# Antibody Fv designs against an HPt domain-containing protein

The binder covered a mostly helical surface of an HPt domain-containing protein, taking in the C-terminal helix, parts of neighbouring helices and the N-terminal loop. All structures and binding effects described here were computed, not measured.

Target sequence: MMDAHIPVLDEETISGIRELDGDGESELLRTLLNMFTSDTPLRIEALQKAIDNKDLAESAGVAHSLRSGSLGIGAQVLASVCAGIELHARQDNLAAAAALLPDVSAAYKEACSQLLSLL

Starting design: VH: QVQLQQSGAELVKPGASVKLSCTPSGFTITNYIIQWVKQRPEQGLEWIGRIVPSSGRTKYDPKFQGKATITADTSSNTAYLQLSSLTSEDTAVYYCASPLFIPETFTIREYWGQGTTVTVSS VL: DIEMTQSPSSLGVSVGEKVTMSCKSSQNLILGNIKDSPLAWYQQKPGQSPKLLIYWASDRISGVPDRFTGTGSGTDFTLTISSVKAEDLAVYYCQQFLNPPFTFGAGTKLELK

Binder residues carry H: (heavy chain) or L: (light chain), and target residues have no prefix. Numbering is sequential along each chain. Each design was made from the template, meaning the best design so far.

## 1. H:F101L

The predicted verdict on H:F101L was detrimental. In CDR-H3, the phenylalanine had rested against V8 and E110, whereas leucine only grazed E110. The smaller side chain probably could not span the gap between the target's N-terminal loop and C-terminal helix.

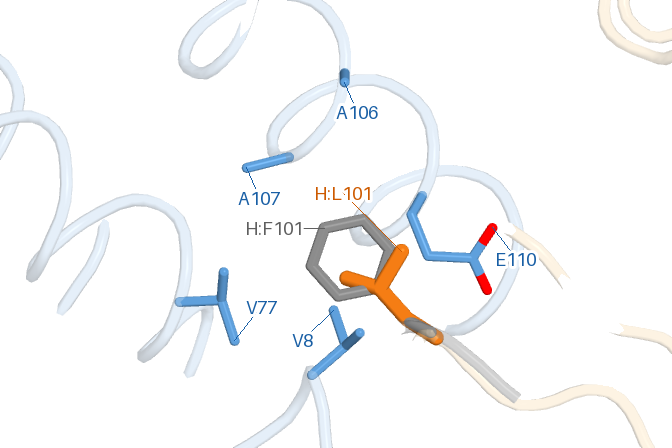
H:F101L, with the old side chain gray, the new one orange, and target residues V8, V77, A106, A107 and E110 blue. The close-ups each come from a single predicted structure, whose polar contacts are dashed; a bond that most other predictions lack is treated as absent in the text.

## 2. L:F102Y

Set against the template, L:F102Y was far inferior in predicted binding. The CDR-L3 phenylalanine had packed against S117, and the mutant could not be placed reliably on the target. The added hydroxyl may have lacked room or a polar partner, though no contacts were available to check this.

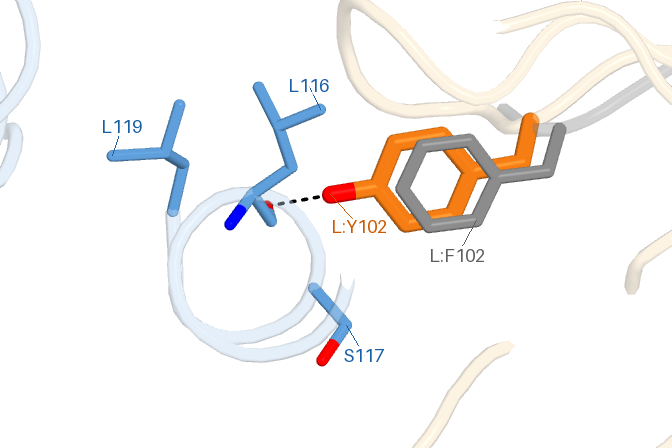
L:F102Y beside L116, S117 and L119.

## 3. H:I102S

H:I102S read as a predicted gain in affinity and became the template. The CDR-H3 isoleucine had leaned on M2, while serine made no lasting target contact. The contacts did not explain the gain, although a small polar residue may suit an exposed loop position better.

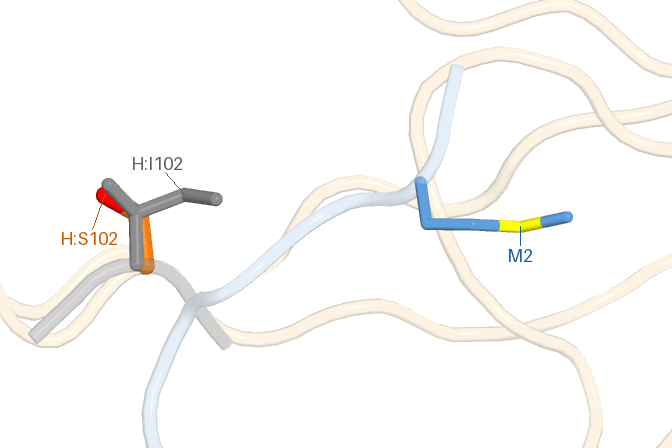
H:I102S beside M2.

## 4. H:S54N and L:L31W

The form carrying H:S54N and L:L31W was predicted to grip the target far less tightly. In CDR-H2, H:S54 had only brushed E11, while L:L31 in CDR-L1 had nestled against T37 and L116. No dependable bound structure emerged for the mutant. Crowding by tryptophan was plausible, but neither mutation was tested alone.

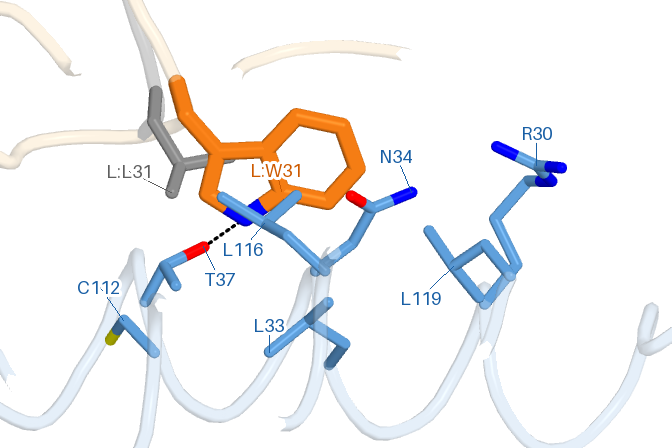
L:L31W among target residues including L33, T37, C112 and L116.

## 5. H:R50T

With H:R50T, the modelled interaction was essentially unaffected, and the template stood. The CDR-H2 arginine had hydrogen-bonded to the backbone of S117, L118 and L119, but sat near the like-charged R18. Threonine held no stable contact, and L:W56 lost its bond to the K109 backbone. Relief from repulsion may have offset the missing bonds.

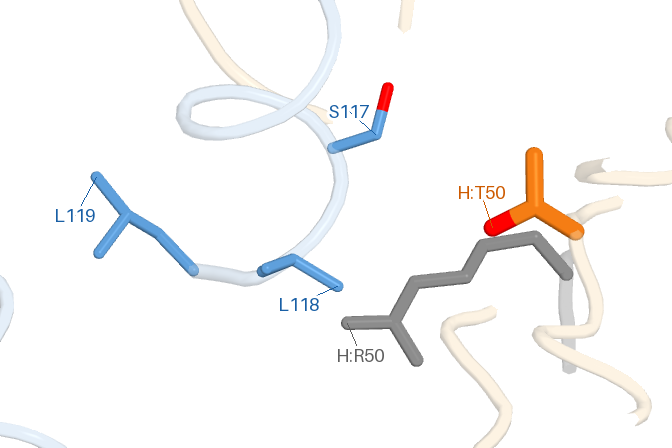
H:R50T beside S117, L118 and L119.

## 6. L:I34Q

L:I34Q was computed to be about equivalent to the template and was not kept. In CDR-L1, isoleucine had packed against T37 and Y108, whereas glutamine only skimmed these, P41 and K109.

Elsewhere, L:L31 gained packing with target L33, L:W56 met L116, and L:N99 hydrogen-bonded to R30. Packing of H:N31 with P7 and of L:D36 with K109 disappeared, so gains and losses may have cancelled.

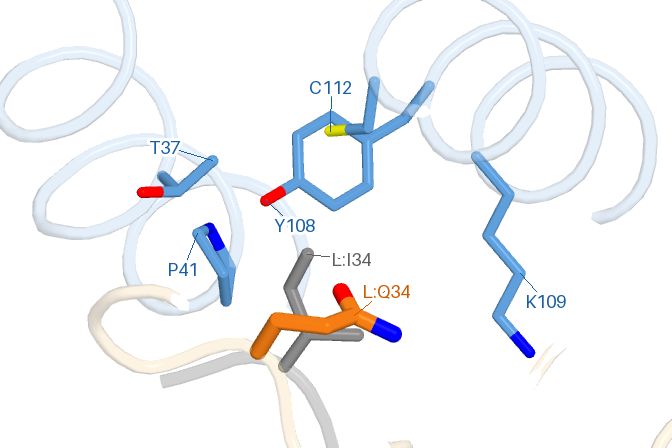
L:I34Q among T37, P41, Y108, K109 and C112.

## 7. H:R50V

H:R50V was judged detrimental to predicted binding. Valine gave up arginine's backbone bonds and scarcely reached S117. L:W56 also lost its bond to S113, although H:K59 gained packing and a backbone bond with L119. Threonine had shed the same arginine bonds without penalty, so valine's lack of polarity or the lost S113 bond may have made the difference.

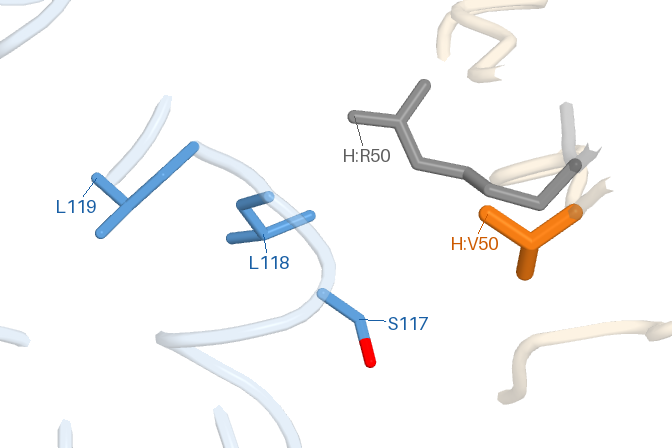
H:R50V beside S117, L118 and L119.

## 8. L:P100L

Compared with the template, L:P100L showed superior predicted binding and was carried forward. The CDR-L3 proline had grazed L119, and leucine extended this light contact to L116 and S117.

H:Y32 gained packing with I6 and a bond to the backbone of target H5, while H:K59 bonded to the L119 backbone. Packing was lost between H:I33 and S117, H:V52 and L118, and H:F106 and A107. The benefit may have come from this wider resettling as much as from leucine's reach.

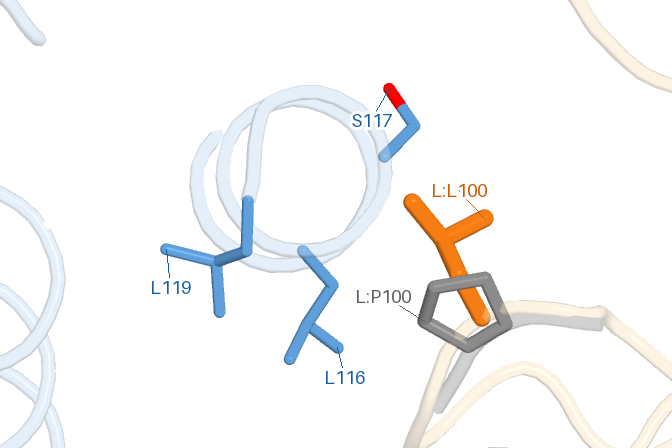
L:P100L beside L116, S117 and L119.

## 9. L:I30T

The prediction for L:I30T suggested no real difference in affinity, and the template was retained. Neither residue at this CDR-L1 position engaged the target steadily, which probably explained why the added polarity mattered little.

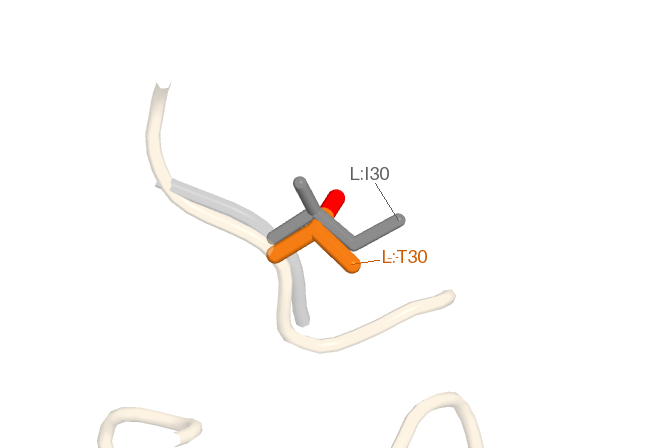
L:I30T, with no target residue near enough to draw.

## 10. H:P103F

The H:P103F form was expected to hold the target about as tightly and was not adopted. Like proline, phenylalanine at this CDR-H3 position lay against I6. It added a backbone-to-backbone hydrogen bond with A4, and H:Y111 gained a bond to target H5. These extra contacts brought no evident benefit.

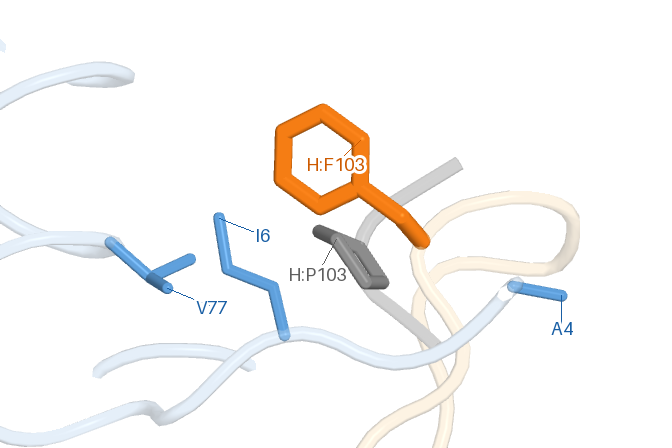
H:P103F beside A4, I6 and V77.

## 11. H:S54G

H:S54G left the predicted interaction about the same, so serine stayed. Removing the hydroxyl cost a hydrogen bond to E11. L:W56 also lost its S113 bond, while H:I33 gained packing with Q114. The E11 bond was perhaps worth little because water could replace it.

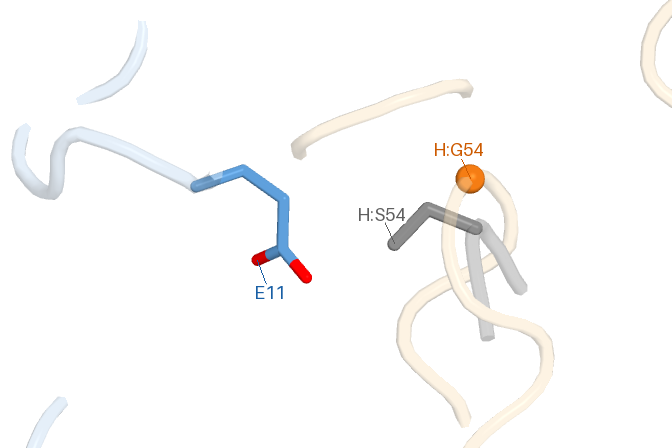
H:S54G beside E11.

## 12. H:L100Y and L:K35N

Together, H:L100Y and L:K35N were computed to be worse than the template. The CDR-H3 leucine had packed against target H5, and the CDR-L1 lysine had formed a salt bridge with E45. Neither replacement kept a steady contact. H:Y32 also lost its bond to the H5 backbone, and both it and H:P103 came away from I6. Either the disturbed loop packing or the lost charge pair could have been responsible.

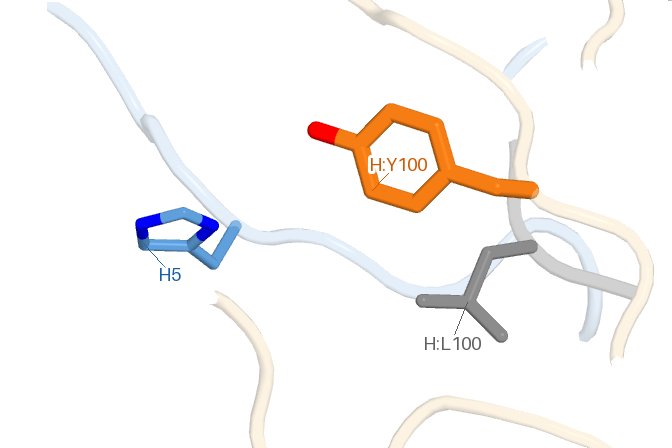
H:L100Y beside target H5.

## 13. H:T30K and H:P103K

For H:T30K with H:P103K, the predicted verdict was beneficial, and both entered the template. Position H:30, in CDR-H1, had no persistent target contact before or after. H:K103 kept the I6 packing, added packing with A4, and hydrogen-bonded to the backbones of D3 and A4.

Phenylalanine had made the A4 backbone bond without benefit, which pointed toward lysine's other contacts or the added positive charge. Neither mutation was isolated, however.

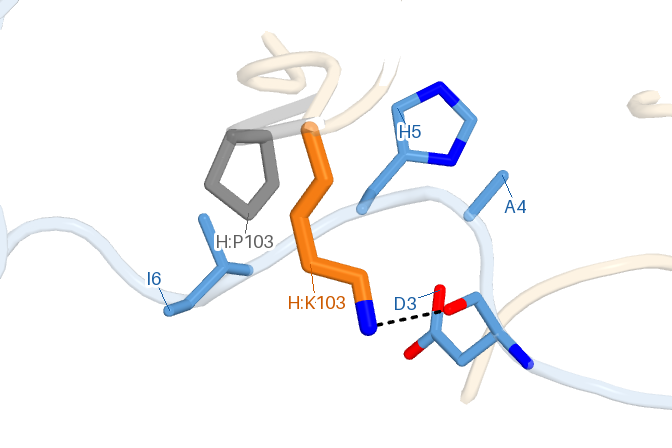
H:P103K beside target D3, A4, H5 and I6.

## 14. H:F101Q and L:W56M

Against the template, the design with H:F101Q and L:W56M was far inferior in modelled binding. H:F101 had packed among V8, V77, A106 and E110, with a backbone bond to I6. In CDR-L2, L:W56 had covered K109 and C112 and bonded to S113 and the K109 backbone. The mutant had no trustworthy placement. Removing both aromatic rings probably stripped away important packing, though their separate shares were unknown.

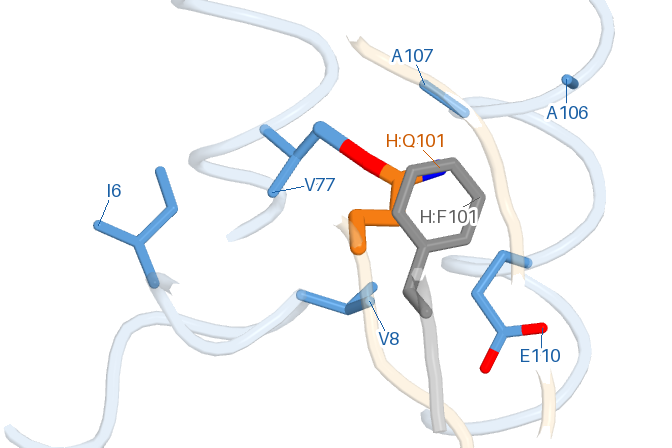
H:F101Q among I6, V8, V77, A106, A107 and E110.

## 15. H:S55L

H:S55L appeared to make no real difference to predicted affinity and was left out. The CDR-H2 serine had brushed E11, whereas leucine settled against I14 and S15. H:Y111 lost its packing with target H5, possibly offsetting the new contacts.

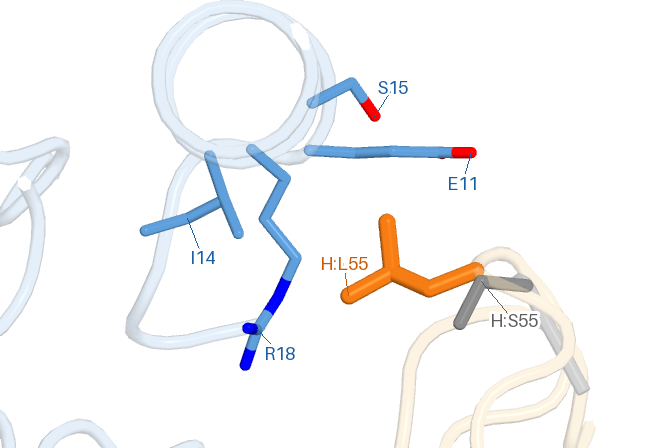
H:S55L beside E11, I14, S15 and R18.

## The final design

The best design was design 13, which combined H:T30K, H:I102S, H:P103K and L:P100L. Its predicted binding was far better than that of the starting design, and its interface was modelled with confidence.

Final sequence: VH: QVQLQQSGAELVKPGASVKLSCTPSGFTIKNYIIQWVKQRPEQGLEWIGRIVPSSGRTKYDPKFQGKATITADTSSNTAYLQLSSLTSEDTAVYYCASPLFSKETFTIREYWGQGTTVTVSS VL: DIEMTQSPSSLGVSVGEKVTMSCKSSQNLILGNIKDSPLAWYQQKPGQSPKLLIYWASDRISGVPDRFTGTGSGTDFTLTISSVKAEDLAVYYCQQFLNLPFTFGAGTKLELK

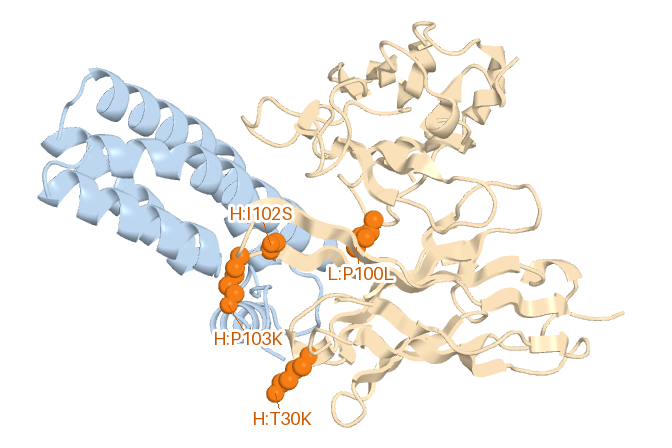
The whole final complex, with the target pale blue, the binder pale orange and side chains that differ from the start as orange spheres.

## What the target wants

The predictions favored keeping an aromatic ring at H:F101, between the N-terminal loop and the helices, and phenylalanine rather than tyrosine at L:F102, against L116 and S117. They also favored keeping L:W56 on the C-terminal helix, leucines at L:31 and H:100, and a positive L:K35 opposite E45, although that evidence came only from paired mutations. The acidic L:D36 and L:D59 paired with K109 but were never varied.

Predicted gains came with a small polar residue at H:102, leucine at L:100, and lysines at H:30 and H:103 together. Positions L:30, L:34, H:54 and H:55 tolerated the single mutations tried, and extra contacts alone did not ensure improvement. The predictions argued against shrinking H:F101, adding a hydroxyl to L:F102 or placing valine at H:50, and, less certainly, against bulky aromatics at L:31 and H:100.